Designing a nanobody against a NucA/NucB deoxyribonuclease domain

How does a small protein grip a surface that is partly oily and partly polar? The site considered here, on a NucA/NucB deoxyribonuclease domain-containing protein from Actinomycetes, spans a helix, a loop and a strand. Hydrophobic side chains lie beside a glutamine, a glutamate and exposed backbone, so a binder must cover the first without depriving the others of hydrogen bonds. Nothing here is measured: all structures and outcomes are computed predictions.

Target sequence: MKYPETAQHVEEAQSGISWRGEERREQQQPSDLTIDRDGASENRKQSLHGIPTRGAEKLDRDEYPPAMFEEGGLGASVKYIDRSDNRGAGSSMKGQLTGLDNGEHVTVVTG

Starting nanobody: DVQLQASGGGSVQAGGSLRLSCVASQNVLSLKSIGWYRQVPGSQRERVALIGSAIIYNAGSVEGRFTISRDNAKNSIYLQMNNLKPEDSAVYYCRAYRGGYYWGQGTQVTVSS

This is the structural model for those sequences.
């Protein structure tokens, strides 16, 4: 597993374990997602609202579903994970989605 | 450079199934994505299905009928094509992406009424 903390967050979220920072919630997130890059900034504002950054601890606020999908934003799972893991997984996701347009459907899988 | 070898095409009647294979010269896990495109003479290549380490894409026209999968040990991807229709007839191409696009040779799929 190349990005183990991101993978764990996805598995948790898809199985019914979501996060608001350090707070665990019982909420399932979808695996079938729709690309919407234009909505990403607003989704990020909604999902990260009220969850402080922890940059001094080299933690990022990882979102599932990611903000670039329609299913992101309000209600998304937000978990603190290692910065290097989060940024590597994000770059990998961007590369995997190269050439796909807004409105296209993908399935996010683990492992 | 990535070299891709596609196979598994053939002729079937409508409603039938075929399984396409694509073998990559490099570890498929090192690719950002790999998948299938198809082309009918006189048309542009159309994206059919893609697979990455965490992403699966299927075109709407084949949703529910085609399944892309990966066998990392064999450096291969597959396209299981079920309930084939005459409009699925095309040359199918395997394509990989890693800093650029790499294409395999086509394999012909022909679906008769």
């Amino acid at each position: 597993m190349k990005y183990p903390e991101t993978a764990q967050h996805v598995e948790e979220a898809q199985s019914g374990i979501s996060w608001r920072g350090e707070e665990r919630r019982e909420q399932q997130q979808p695996s079938d997602l729709t690309i919407d890059r234009d909505g990403a900034s607003e989704n990020r504002k909604q999902s990260l609202h009220g969850i402080p950054t922890r940059g001094a601890e080299k933690l990022d606020r990882d979102e599932y579903p990611p903000a670039m999908f329609e299913e992101g934003g309000l209600g998304a799972s937000v978990k603190y994970i290692d910065r290097s893991d989060n940024r590597g997984a994000g770059s990998s996701m961007k590369g995997q989605l190269t050439g796909l347009d807004n409105g296209e459907h993908v399935t996010v899988v683990t492992g | 450079d990535v070299q891709l070898q596609a196979s598994g095409g053939g002729s079937v009647q409508a409603g039938g199934s075929l399984r396409l294979s694509c073998v990559a010269s490099q570890n498929v896990l090192s690719l950002k994505s790999i998948g299938w495109y198809r082309q009918v003479p006189g048309s542009q290549r159309e994206r059919v299905a893609l697979i990455g380490s965490a992403i699966i894409y299927n075109a709407g026209s084949v949703e529910g009928r085609f399944t892309i999968s990966r066998d990392n040990a064999k450096n291969s991807i597959y396209l299981q094509m079920n309930n084939l229709k005459p409009e699925d007839s095309a040359v199918y191409y395997c394509r990989a992406y890693r800093g650029g696009y790499y294409w395999g040779q086509g394999t012909q799929v022909t679906v008769s009424s």

Residues are numbered sequentially along each chain, not by an antibody scheme. The binder's CDR2 lies against the target's helix and strand, with Ala54 and Ile56 pairing backbone to backbone with target Val109 and Thr107. Framework Arg47 forms a salt bridge with target Glu104, while CDR1 and CDR3 touch target Gly95 and Thr98. Each step makes one mutation in the running best, which is initially this design.

We begin with p.Ser33Leu in CDR1, where the serine only grazes target Gln96. On a quick pass, the prediction is that it hurts binding, and it is dropped. Leucine does pack against Gln96, but binder Lys32 loses target Gly95 and binder Tyr97 loses target Thr98. The added hydrophobic bulk seems to cost more nearby than it gains.

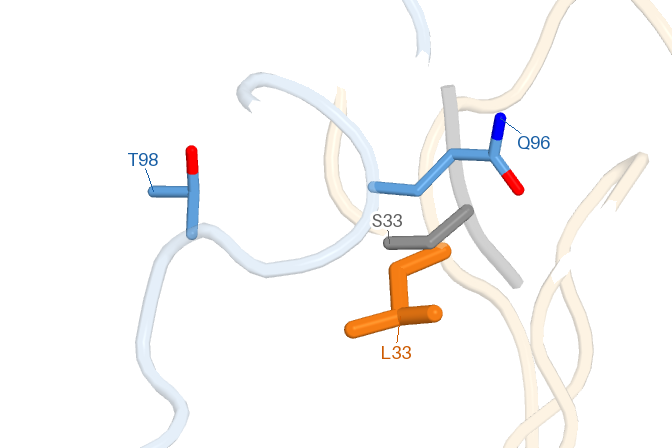
The p.Ser33Leu site with target Gln96 and Thr98; in the close-ups the old side chain is gray, the new one orange and target residues blue. Each close-up shows one of several predicted models, with close polar atoms joined by dashes; the text counts only contacts that most of the models share.

Next comes p.Ile55Ser in CDR2. The isoleucine nestles among target Met93, Gln96, Leu97 and Val106, and its backbone hydrogen-bonds to Gln96. The mutation is classed as strongly affinity-reducing in the prediction. No reliable pose emerges, so the new contacts are unknown. A small polar serine probably cannot fill the largely hydrophobic space between helix and strand.

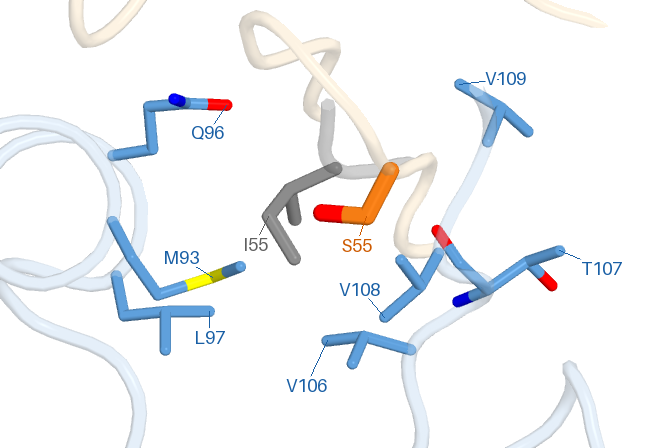
The p.Ile55Ser variant laid onto the earlier pose, with target Met93, Gln96, Leu97 and Val106 to Val109.

The neighboring position receives p.Ile56Gln. This isoleucine contributes through its backbone, which pairs with that of target Thr107. Bearing glutamine, the binder is predicted to bind far less strongly, and it cannot be placed with confidence. Side chains influence backbone shape, and isoleucine, branched at its beta carbon, may favor the extended conformation that the pairing needs.

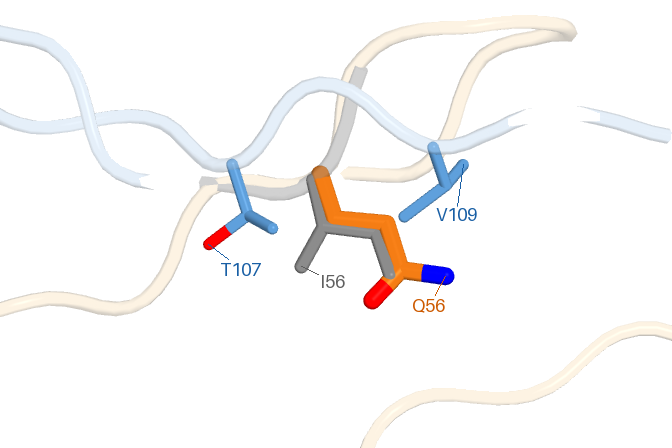
The p.Ile56Gln site with target Thr107 and Val109.

The mutation p.Ser53Gly acts on a CDR2 residue that hydrogen-bonds to target Gln96 through both side chain and backbone. With glycine installed, the design is expected to be an inferior binder. Its pose is uncertain, but losing the hydroxyl and loosening the loop are both plausible causes.

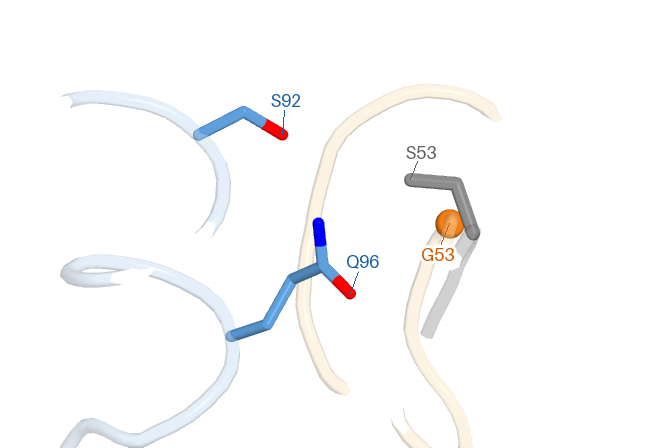
The p.Ser53Gly site with target Ser92 and Gln96.

Also in CDR2, p.Leu50Tyr replaces a leucine in faint contact with target Leu100. At first look, the computed effect is severe harm to binding. The variant has no dependable pose. One possibility is that the larger ring does not fit a space that suits leucine.

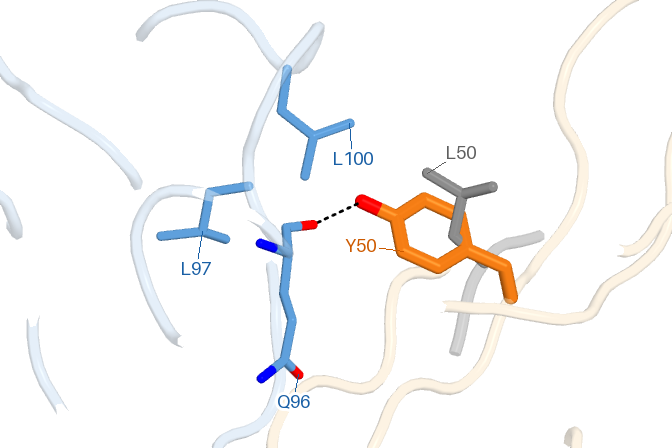
The p.Leu50Tyr site with target Gln96, Leu97 and Leu100.

The same leucine, just brushing target Leu100, is then changed by p.Leu50Asp. Its predicted classification is sharply affinity-reducing, again with no trustworthy pose. A charge beside a hydrophobic residue is likely to be costly. Taken together, the two replacements suggest that this position needs both moderate size and nonpolar character, however little it touches the target.

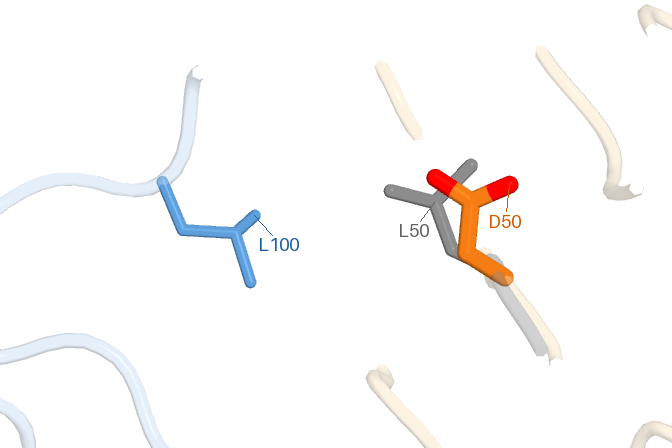
The p.Leu50Asp site with target Leu100.

In CDR3, p.Tyr101Ile replaces a tyrosine that scarcely reaches target Thr98. Carrying this substitution, the binder is modelled to bind more strongly, and it becomes the running best. Isoleucine makes no persistent contact with the target, so the contacts do not explain the gain. An indirect effect on the loop is possible.

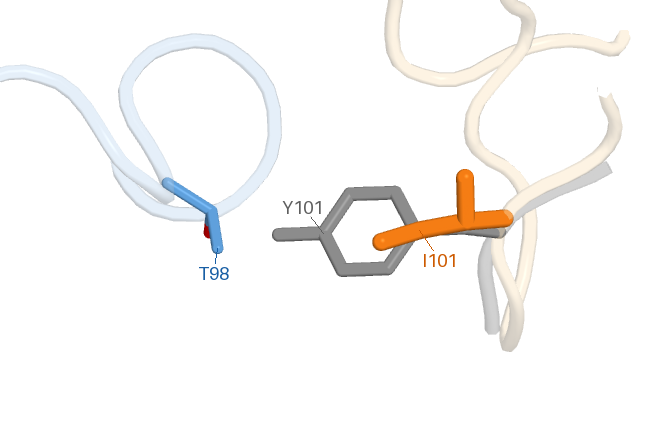
The p.Tyr101Ile site with target Thr98.

The next step, p.Lys32Asp, reverses the charge of a CDR1 residue that rests against target Gly95. With aspartate in place, the design is predicted to be a superior binder, and the mutation is kept alongside Ile101. Aspartate rests against the same glycine and gains no new partner. Its shorter reach or negative charge may suit the surroundings, but the contacts cannot tell us.

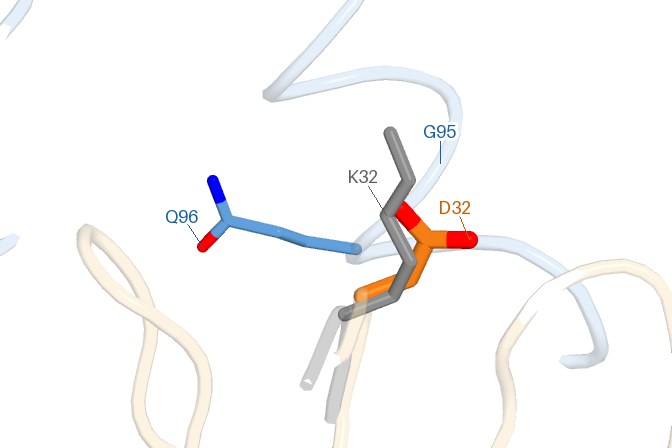
The p.Lys32Asp site with target Gly95 and Gln96.

Back in CDR2, p.Tyr57Arg changes a tyrosine that lies against target Leu100, Glu104 and Val106 and hydrogen-bonds to Glu104. A quick reading of the prediction says that binding suffers badly. No convincing pose is found. Arginine could in principle pair with the glutamate, but it is probably a poor substitute for a ring covering two hydrophobic side chains.

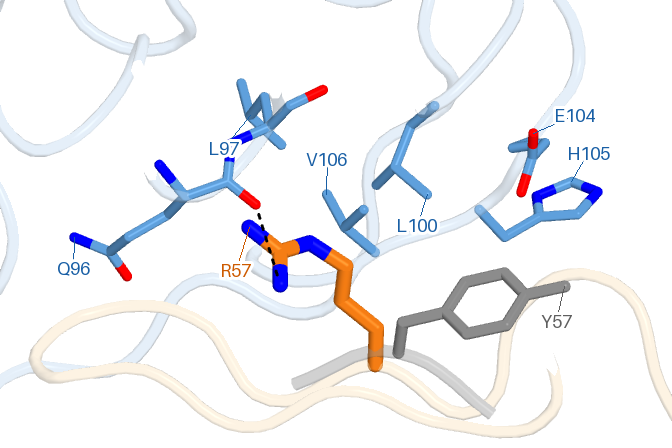
The p.Tyr57Arg site with target Gln96, Leu97, Leu100 and Glu104 to Val106.

We return to CDR1 with p.Ser33Gln, at the serine that lightly touches target Gln96. The computed verdict is affinity-enhancing, and the running best now carries Asp32, Gln33 and Ile101. Glutamine packs against target Gln96 and hydrogen-bonds to the backbone of both Gln96 and Thr98. Leucine also reached this spot, so the benefit probably comes from the amide, which can satisfy backbone groups where the helix ends.

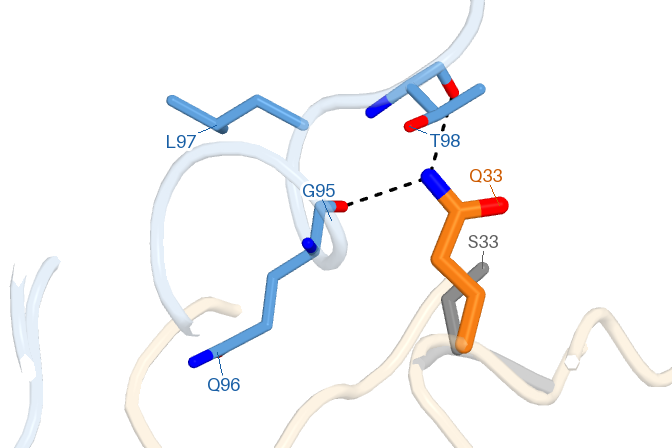
The p.Ser33Gln site with target Gly95, Gln96, Leu97 and Thr98.

With p.Tyr57Lys, we revisit the tyrosine that covers target Leu100 and Val106 and bonds to Glu104. Bearing lysine, the binder is expected to bind less strongly, so tyrosine stays. Lysine forms a salt bridge with target Glu104, packs against Glu104 and Val106, and hydrogen-bonds to the backbone of His105. However, it leaves Leu100, and binder Ile55 loses target Val106. The new polar contacts apparently do not repay the lost hydrophobic packing.

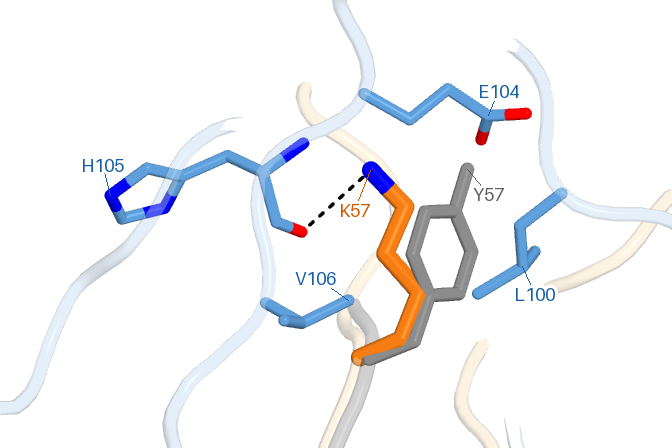
The p.Tyr57Lys site with target Leu100, Glu104, His105 and Val106.

The CDR3 mutation p.Gly100Arg alters a glycine with no lasting target contact. With arginine installed, the design is predicted to be a roughly equivalent binder, and the running best is unchanged. Arginine finds no stable partner on the target either, which probably explains why so large a chemical change matters so little.

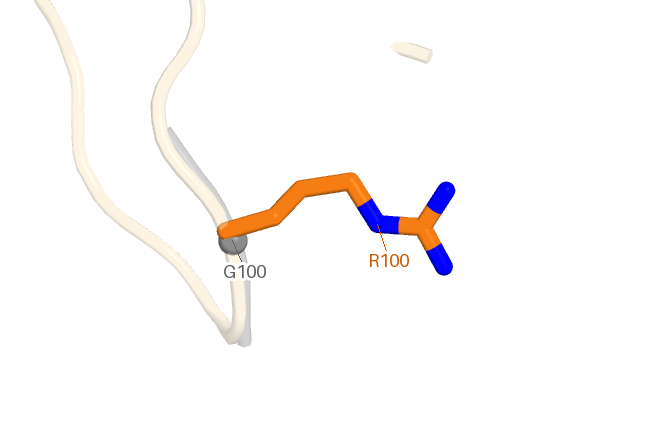
The p.Gly100Arg site, with no target residue near enough to be drawn.

In CDR2, p.Gly52Thr adds a side chain where glycine just skims target Gln96. On a quick pass, it looks about neutral for predicted binding and is not kept. Threonine packs against Gln96 and hydrogen-bonds to it, and binder Ile55 gains contact with target Val108. Meanwhile, binder Ser53 and Ile55 lose their backbone hydrogen bonds to Gln96, and Ile55 stops packing against it. The gains and losses seem to cancel.

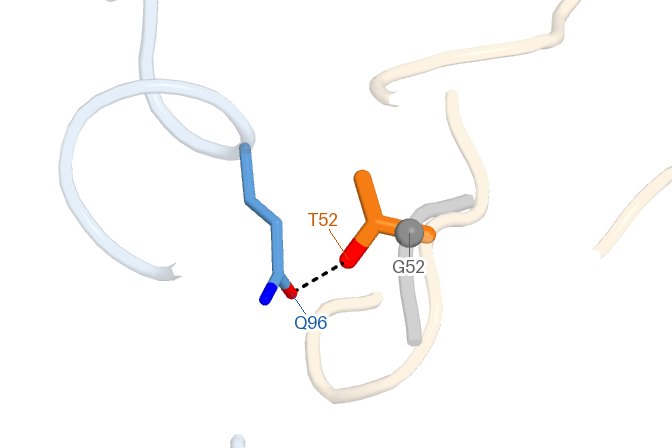
The p.Gly52Thr site with target Gln96.

Next, p.Ile56Leu puts an isomer in place of the isoleucine whose backbone pairs with target Thr107. The prediction classes it as strongly affinity-reducing. Leucine retains the pairing and even adds packing against target Val109, so the contacts do not account for the loss. Like glutamine, though, leucine lacks beta branching, which fits the idea that isoleucine supports the local backbone shape.

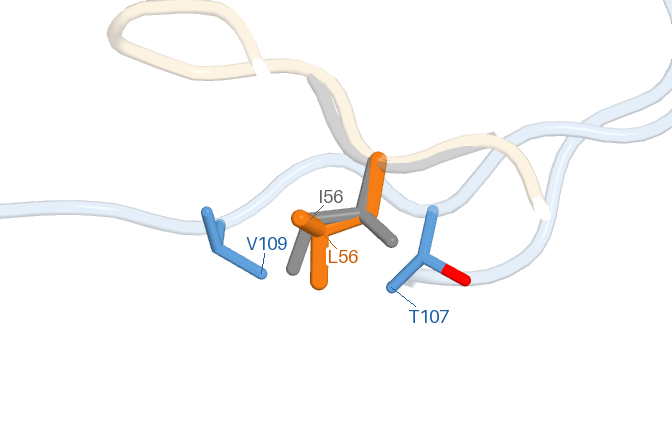
The p.Ile56Leu site with target Thr107 and Val109.

The mutation p.Tyr57Arg now recurs in a design that includes Gln33, again replacing the ring that contacts target Leu100, Glu104 and Val106. Bearing it, the binder is computed to bind far less strongly. This time there is a pose to inspect, in which Arg57 makes only a backbone pairing with target Thr107. Binder Arg47 loses its hydrogen bond to the backbone of target Gly99, and binder Ile55 loses target Val106. As with lysine, removing the ring appears to unsettle neighboring contacts.

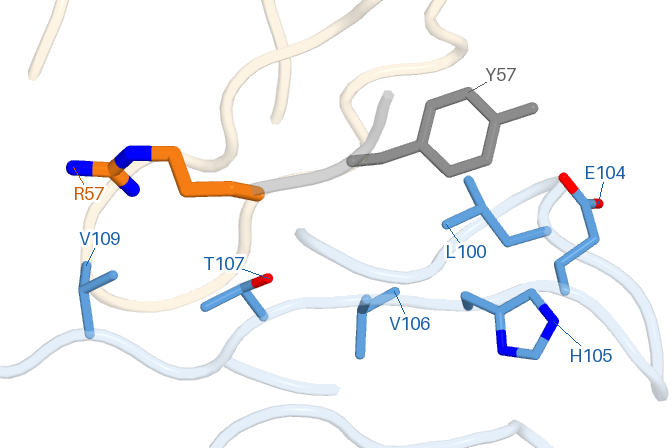
The p.Tyr57Arg site with target Leu100, Glu104 to Thr107, and Val109.

In CDR1, p.Gln33Leu replaces the glutamine that packs against target Gln96 and bonds to the backbone of Gln96 and Thr98. With leucine installed, the design is expected to be a far inferior binder, so glutamine stays. Leucine cannot make those hydrogen bonds and hardly reaches Gln96. Binder Asp32, Ile55 and Tyr97 also lose target Gly95, Val106 and Thr98, respectively. The two side chains are similar in size, which again points to the amide as the useful feature.

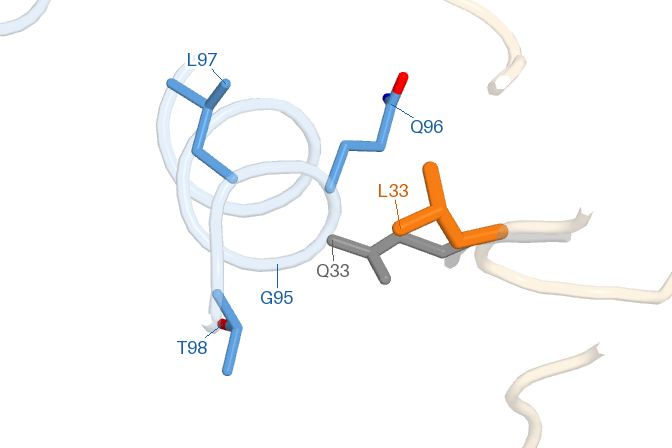
The p.Gln33Leu site with target Gly95, Gln96, Leu97 and Thr98.

The mutation p.Ser53Thr adds a methyl group to the serine whose side chain and backbone both bond to target Gln96. At a glance, predicted binding is about the same, and serine is retained. Threonine preserves both kinds of hydrogen bond. Set beside the glycine result, this suggests that the hydroxyl matters and the extra methyl is merely tolerated.

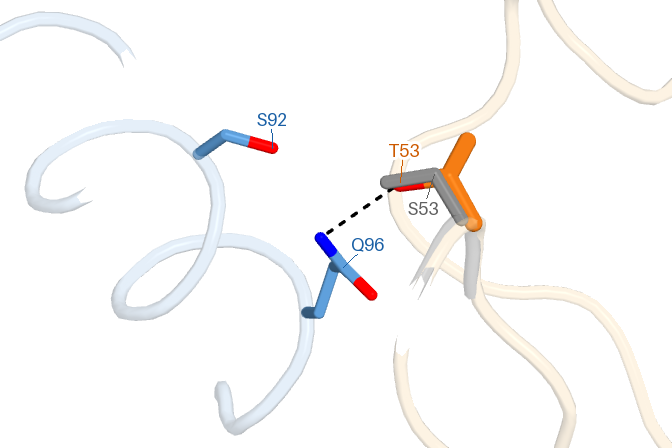
The p.Ser53Thr site with target Ser92 and Gln96.

The best design overall carries p.Lys32Asp, p.Ser33Gln and p.Tyr101Ile. It is predicted to bind far better than the starting nanobody, and its interface is modelled with confidence.

Final design: DVQLQASGGGSVQAGGSLRLSCVASQNVLSLDQIGWYRQVPGSQRERVALIGSAIIYNAGSVEGRFTISRDNAKNSIYLQMNNLKPEDSAVYYCRAYRGGIYWGQGTQVTVSS

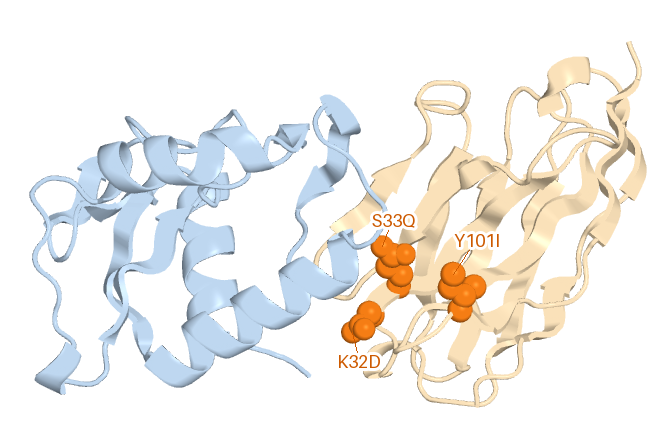
The whole final complex, with the target pale blue, the binder pale orange and the side chains that differ from the start as orange spheres.

What, then, does this target want? The predictions favor a hydrophobic center in CDR2, with binder Ile55 among target Met93, Leu97 and Val106, and binder Tyr57 covering target Leu100 and Val106 while bonding to Glu104. They favor leucine at binder position 50 and beta-branched isoleucine at 56, where the backbone pairs with target Thr107. Around target Gln96 they favor hydrogen-bonding side chains: serine or threonine at binder position 53, and glutamine at 33 to reach the target backbone. Binder Arg47, Ala54 and Tyr97 also contribute contacts, though none is varied here. Asp32 and Ile101 are preferred for reasons the contacts leave open.

The predictions argue against shrinking binder Ile55 to a polar residue, trading the ring at 57 for a positive charge, removing the hydroxyl at 53, placing leucine at 33 or 56, or putting a large ring or an acid at 50. A new contact is favored here only when the packing and hydrogen bonds around it survive.